# A minibinder against an Eikenella isochorismatase-like protein

A methionine on a target helix sits at the heart of this site, where both helices of a 69-residue minibinder meet its flexible, nonpolar side chain. The target is an isochorismatase-like domain-containing protein from Eikenella.

Target sequence: MKKTVLLVIDTQQALLDMGAYRGAEMLGAIGRMLLAARTHGREVIYVRHNEADSPFAPNSHGWQIAAAVAPQVGEKVVDKWYNSAFRGTDLLDYLRGNGVERLVVVGMMTEYCVEATVRAASDLGFEVILPEGANSTLDNGRWSAKELYEHHNFDIMRGRFAAMPSVDETVALLSD

Starting binder: GPRKKSPGTIHFEKQHRLFGRQIAEVRRQLASPSAGDREALERRLAELQRSKAAAKRWAEEAAERARRR

Co-folded model of the target and the binder:
Amino acid sequence: MKKTVLLVIDTQQALLDMGAYRGAEMLGAIGRMLLAARTHGREVIYVRHNEADSPFAPNSHGWQIAAAVAPQVGEKVVDKWYNSAFRGTDLLDYLRGNGVERLVVVGMMTEYCVEATVRAASDLGFEVILPEGANSTLDNGRWSAKELYEHHNFDIMRGRFAAMPSVDETVALLSD
Amino acid sequence: GPRKKSPGTIHFEKQHRLFGRQIAEVRRQLASPSAGDREALERRLAELQRSKAAAKRWAEEAAERARRR
């Protein structure tokens, strides 16, 4: 069994308040995977986005990881200032030092921090699992959130940078 | 001079304007005698109104925090 971490990306209050595409389903899926990971001894790592003078300002209300998927005491929280969770953080050194081989990546936003992190993880040699329905985004004025979700997950990331099992299959994987 | 807005604040202001345009479009559809599923349109309108308010609140909070620093 490959050593596996559940990586929860930028699931922060400011983003969720704006009504992500199928956001309630996404949060429910993340909650199921959190329970599975914690029950079966798989590590959970949170990534938290920071940007001064913005809704992501450190310690602002919008910056807080959403209560529905909040970290437990002792779970690692990686603070980042760029799109990729690896850029300017200790994440890579931590994962390598702990022999981690596989990442289950969930959270927001599909075409920004999630994709940046998935692409980087793949290039760095990690196996990446991107569960269907466990990431999301917003309309951007040119494309709907649904179109962005489908294009970036199914046309770009699946099969090239990540495997995309169902949430049920991922829960089984984290429980194994 | 005025403090430059961060990329995050600019993003939320853009989302606020986008939600406003989407609200206007849904209202135009609801005003039509031949509108389709009106209950679905009304649910979407309520969702957009909440999202617009949230985007505005977060952008305003960020701007106020920046001024107090």

That methionine, target Met18, is flanked by target loops running from Glu51 to Ser60 and from Leu138 to Gly141. Every structure and outcome here is a computed prediction, not a laboratory measurement. Each mutant is made from and compared with the template, the best design so far, and substitutions carry forward only when a mutant becomes the template.

1. Glutamine 15, in the binder's first helix, rests against target Met18 and Leu138. When it changes to tryptophan, predicted affinity falls. The new residue cannot be placed reliably, so crowding by its large ring is only a guess.

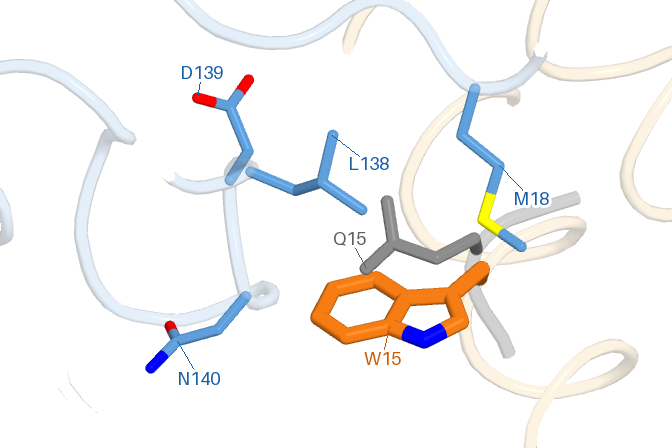
Glutamine 15 to tryptophan, with the old side chain gray, the new one orange and target Met18, Leu138, Asp139 and Asn140 blue. Only one of the repeated predictions is pictured each time, with dashes for its possible hydrogen bonds; the text goes by what most predictions agree on, which may be fewer bonds.

2. Phenylalanine 12 to methionine alters a first-helix residue nestled among target Ala14, Met18, Pro55 and Phe56. Predicted affinity is about the same. Methionine reaches the same partners, suggesting that a long nonpolar chain can stand in for the ring.

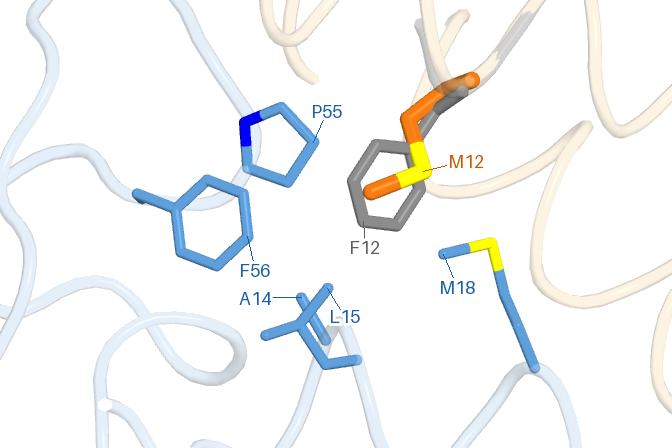
Phenylalanine 12 to methionine, among target Ala14, Met18, Pro55 and Phe56.

3. Serine 51, in the binder's second helix, touches target Met18 and hydrogen-bonds to its backbone. Changing it to glutamine leaves the mutant level by the score. Glutamine keeps both interactions, so its extra length apparently adds little.

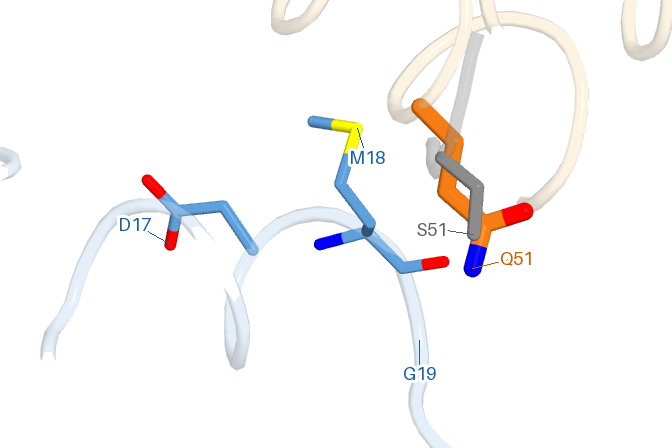
Serine 51 to glutamine, beside target Asp17, Met18 and Gly19.

4. Histidine 11 to methionine replaces a first-helix residue that only grazes target Met18, Met109 and Leu138. Predicted affinity rises sharply, and this mutant becomes the template. Binder Met11 settles against target Met109, probably because a pliable, nonpolar chain suits these hydrophobic neighbors better than a polar ring does.

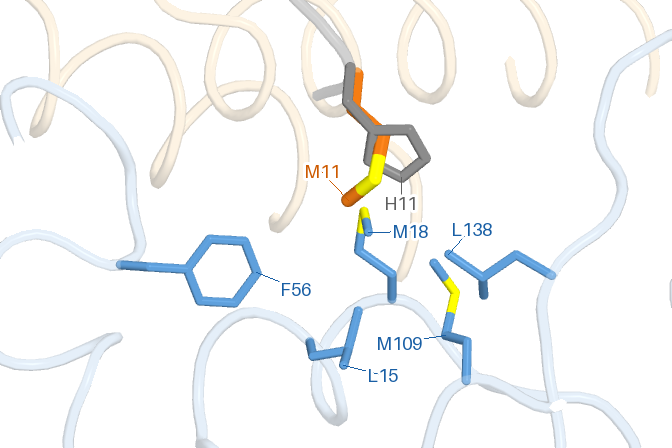
Histidine 11 to methionine, with target Met18, Phe56, Met109 and Leu138.

5. Threonine 9 to arginine changes a first-helix residue that hydrogen-bonds to the backbone of target Asp53. Predicted affinity hardly moves. Arginine gives up that bond and leans on target Ser54, perhaps an even trade.

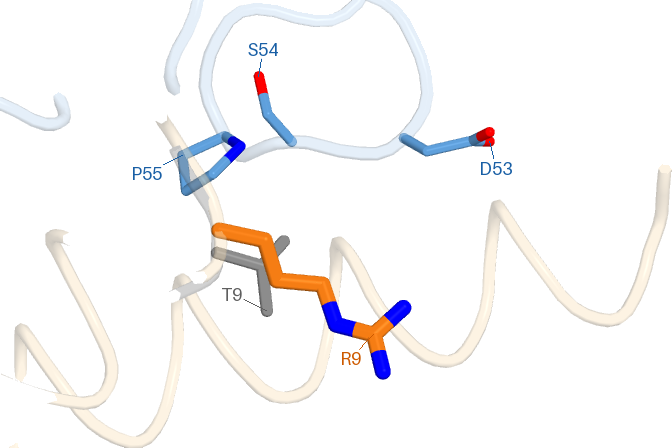
Threonine 9 to arginine, near target Asp53, Ser54 and Pro55.

6. Phenylalanine 12 to tyrosine adds a hydroxyl to the ring lying among target Ala14, Met18, Pro55 and Phe56. The mutant is predicted to bind far worse. Tyrosine's placement is uncertain, but this nonpolar pocket may offer its hydroxyl neither room nor a hydrogen-bond partner.

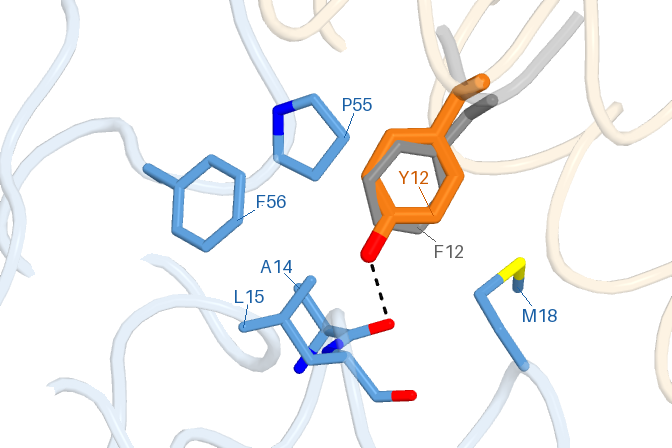
Phenylalanine 12 to tyrosine, among target Ala14, Met18, Pro55 and Phe56.

7. Glycine 8 to tyrosine comes together with tryptophan 58 to serine. The first-helix glycine hydrogen-bonds through its backbone to target Glu51, while the second-helix tryptophan covers target Ala14, Asp17, Pro55, His61 and Gly62 and hydrogen-bonds to Asp17. Predicted affinity is much lower. Tyrosine touches target His49, Glu51 and Phe56 and bonds to His49, but serine retains only Pro55, and binder Ser6 loses its bond to the backbone of target Asp53. Removing the broad tryptophan ring is plausibly costly, though the substitutions cannot be judged separately.

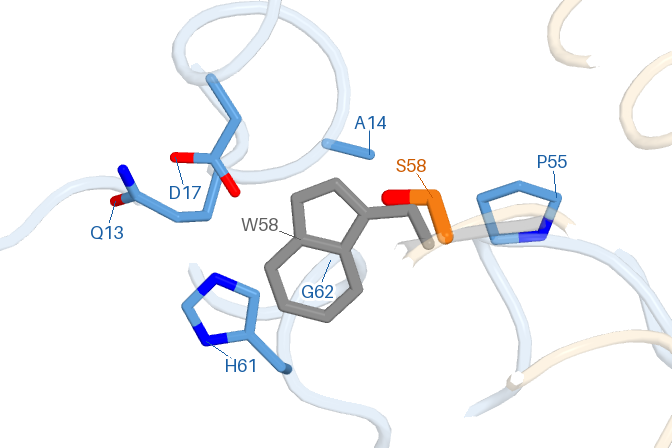
Tryptophan 58 to serine, with target Ala14, Asp17, Pro55 and His61.

8. Glutamine 15 to phenylalanine replaces a residue that touches target Met18 and Leu138 and, in this template, hydrogen-bonds to the backbone of target Asp139. The mutant is inferior by the score. Phenylalanine keeps the packing but not the bond. Taken with the tryptophan result, this suggests that a slender polar chain suits the position better than a ring.

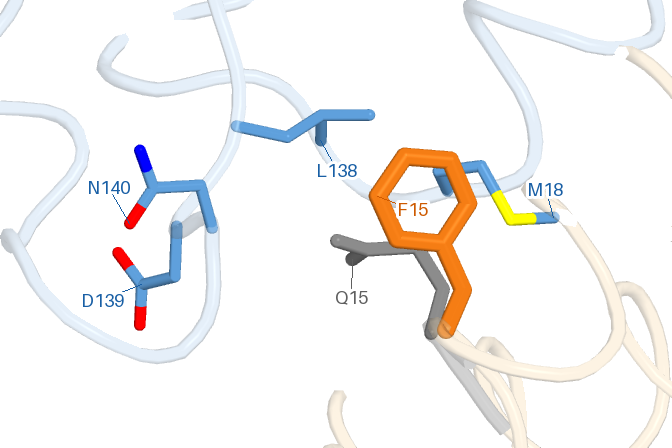
Glutamine 15 to phenylalanine, near target Met18, Leu138 and Asp139.

9. Phenylalanine 12 to valine shortens the side chain that meets target Ala14, Met18, Pro55 and Phe56. Predicted affinity falls. Valine reaches only Met18 and Pro55, probably leaving the pocket underfilled, even though binder Met11 gains contact with target Met18 and binder Arg65 with target Ala57.

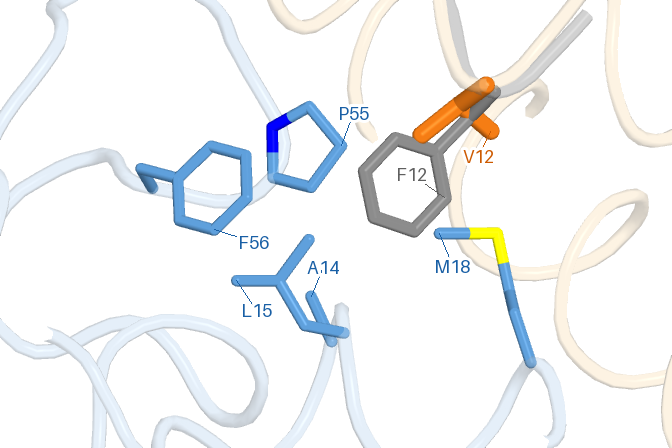
Phenylalanine 12 to valine, among target Ala14, Met18, Pro55 and Phe56.

10. Phenylalanine 19 to lysine is paired with arginine 69 to asparagine. The first-helix phenylalanine lies against target Met18, and the terminal arginine forms a salt bridge with target Asp53. The mutant is predicted to bind better and becomes the template. Lysine still touches target Met18 and also hydrogen-bonds to its backbone, while binder Ser51 loses its own bond there. Asparagine hydrogen-bonds to target Asp53. Either substitution, or both, could account for the gain.

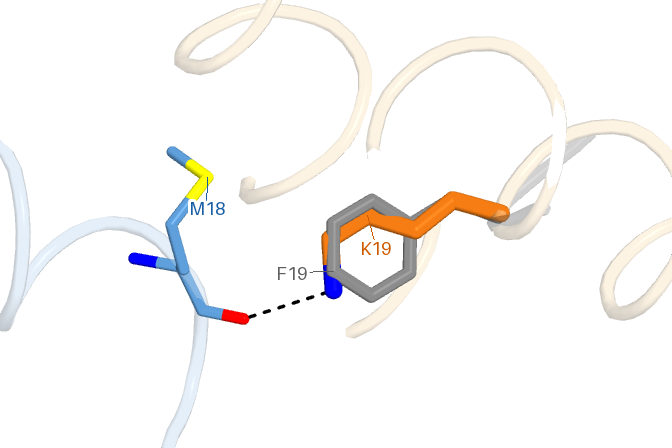
Phenylalanine 19 to lysine, beside target Met18.

11. Lysine 19 to leucine changes the residue now touching target Met18 and bonding to its backbone. Predicted affinity is lower. Leucine scarcely reaches Met18, and binder Gln15 loses its bond to target Asp139, although binder Lys14 and Ser51 gain bonds to the target backbone at Asn140 and Asp17, respectively. Lysine's reach and polar tip seem to matter.

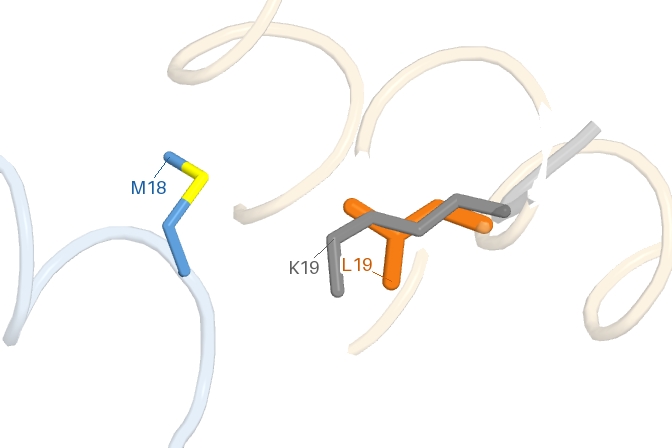
Lysine 19 to leucine, beside target Met18.

12. Arginine 3 to lysine accompanies glycine 8 to phenylalanine. The arginine, in the binder's opening loop, has no lasting target contact in this template, while the glycine's backbone bonds to target Glu51. The mutant is predicted to bind worse. Lysine forms a salt bridge with target Asp53, and phenylalanine meets target His49, Glu51 and Phe56 without the backbone bond. Binder Ser6 loses its bond to target Asp53, and binder Arg65 leaves target Ser60. The ring may displace this target loop, but neither substitution is tested alone.

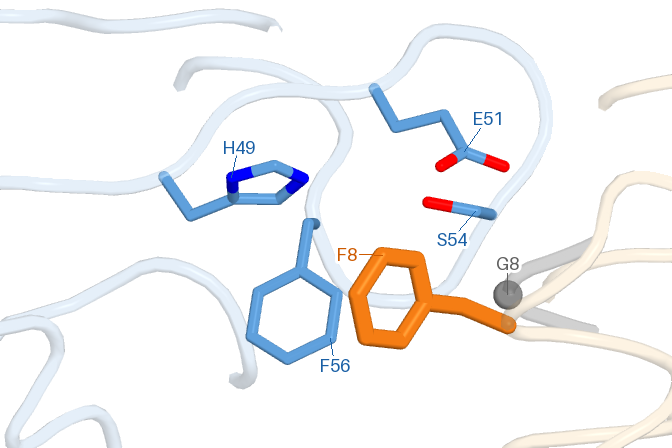
Glycine 8 to phenylalanine, with target His49, Glu51 and Phe56.

13. Proline 7, at the start of the binder's first helix, rests on target Glu51. With glutamate in its place, predicted affinity is essentially unchanged. Unlike proline, glutamate has a backbone NH to donate, and its backbone now bonds to target Glu51. Binder Ser6 swaps its own bond there for simple contact, which may cancel any benefit.

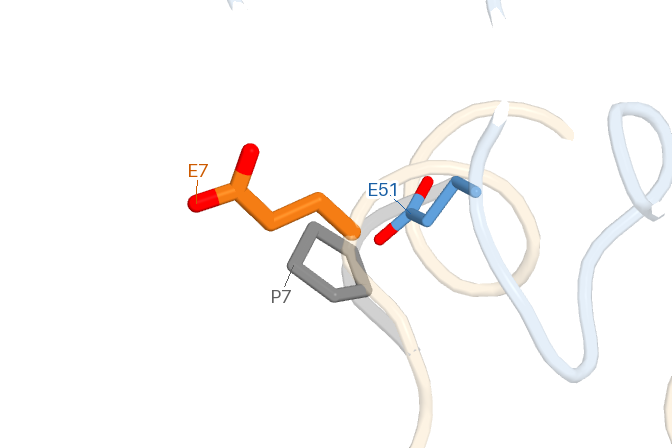
Proline 7 to glutamate, beside target Glu51.

14. Glycine 8 to serine adds a small side chain where the binder's backbone bonds to target Glu51. The mutant is comparable by the score. Serine keeps that bond, also hydrogen-bonds to Glu51 through its hydroxyl and touches target Phe56. It appears to fit without adding any net advantage.

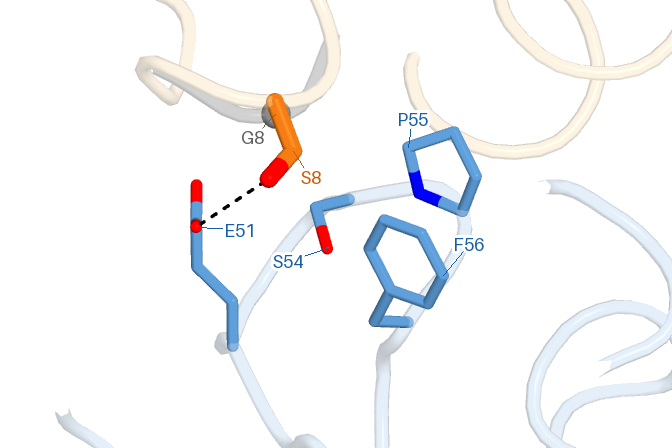
Glycine 8 to serine, with target Glu51, Ser54 and Phe56.

15. Glycine 8 to asparagine puts an amide beside the same backbone bond to target Glu51. Predicted affinity falls. Asparagine retains the bond, adds a side-chain bond to Glu51 and presses against target Glu51 and Phe56. These contacts do not explain the loss, though space may be tight.

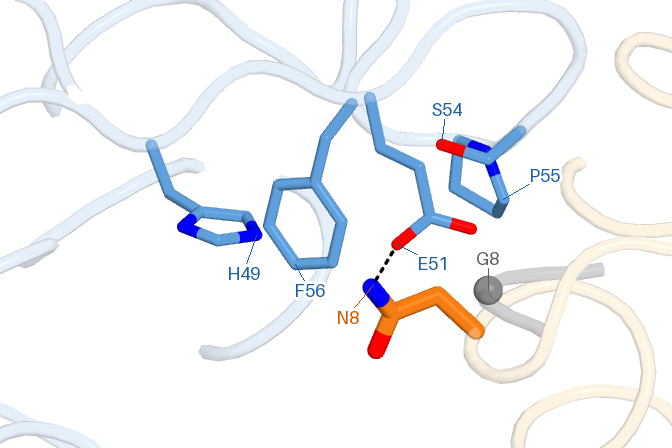
Glycine 8 to asparagine, with target His49, Glu51 and Phe56.

16. Tryptophan 58 to tyrosine changes the ring that spans target Ala14, Asp17, Pro55, His61 and Gly62 and bonds to Asp17. The mutant is superior by the score and becomes the template. Tyrosine preserves all those interactions and also reaches target Met18, so the smaller ring may seat more snugly. Elsewhere, binder Ser6 gains packing against target Glu51, and binder Ala62 leaves target Pro55.

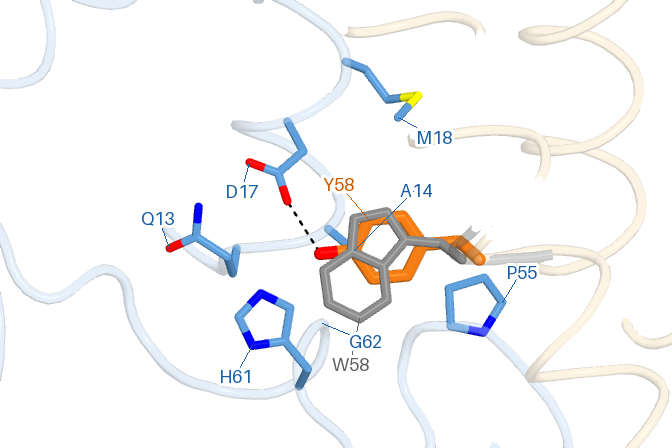
Tryptophan 58 to tyrosine, with target Ala14, Asp17, Met18, Pro55 and His61.

17. Alanine 55 to tyrosine enlarges a second-helix residue sitting against target Met18. Predicted affinity falls steeply. Tyrosine only brushes Met18, and although binder Ser51 and Ala54 gain contacts with target Asp17, binder Ser6, Met11 and Leu18 lose theirs with target Asp53, Phe56 and Asn140, respectively. Such scattered losses suggest that the bulky ring shifts the whole binder.

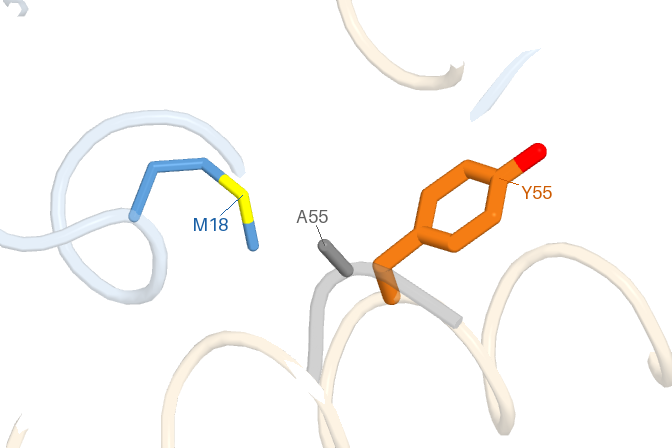
Alanine 55 to tyrosine, beside target Met18.

The best design is mutant 16, which is predicted to bind far better than the start. It carries histidine 11 to methionine, phenylalanine 19 to lysine, tryptophan 58 to tyrosine and arginine 69 to asparagine.

Final binder: GPRKKSPGTIMFEKQHRLKGRQIAEVRRQLASPSAGDREALERRLAELQRSKAAAKRYAEEAAERARRN

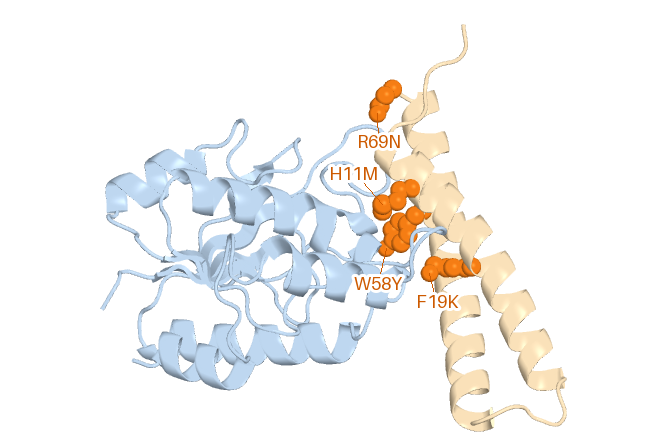
The final complex, with the target pale blue, the binder pale orange and side chains that differ from the start as orange spheres.

Against this target, the predictions favor a closely fitted nonpolar core edged with hydrogen bonds. In the core, they favor methionine at binder position 11, against target Phe56 and Met109, and phenylalanine or methionine at 12. At 58 they favor an aromatic ring that can bond to target Asp17, with tyrosine ahead of tryptophan. At the edge, they prefer binder Gln15 and Lys19, whose slender chains pack while their polar tips reach the target backbone. Binder positions 7, 9 and 51 tolerate the polar substitutions tried.

The predictions argue against tyrosine or valine at binder position 12, aromatic rings at 15 and leucine at 19. They also favor staying small where the chains approach closely, with glycine or serine at 8 and alanine at 55.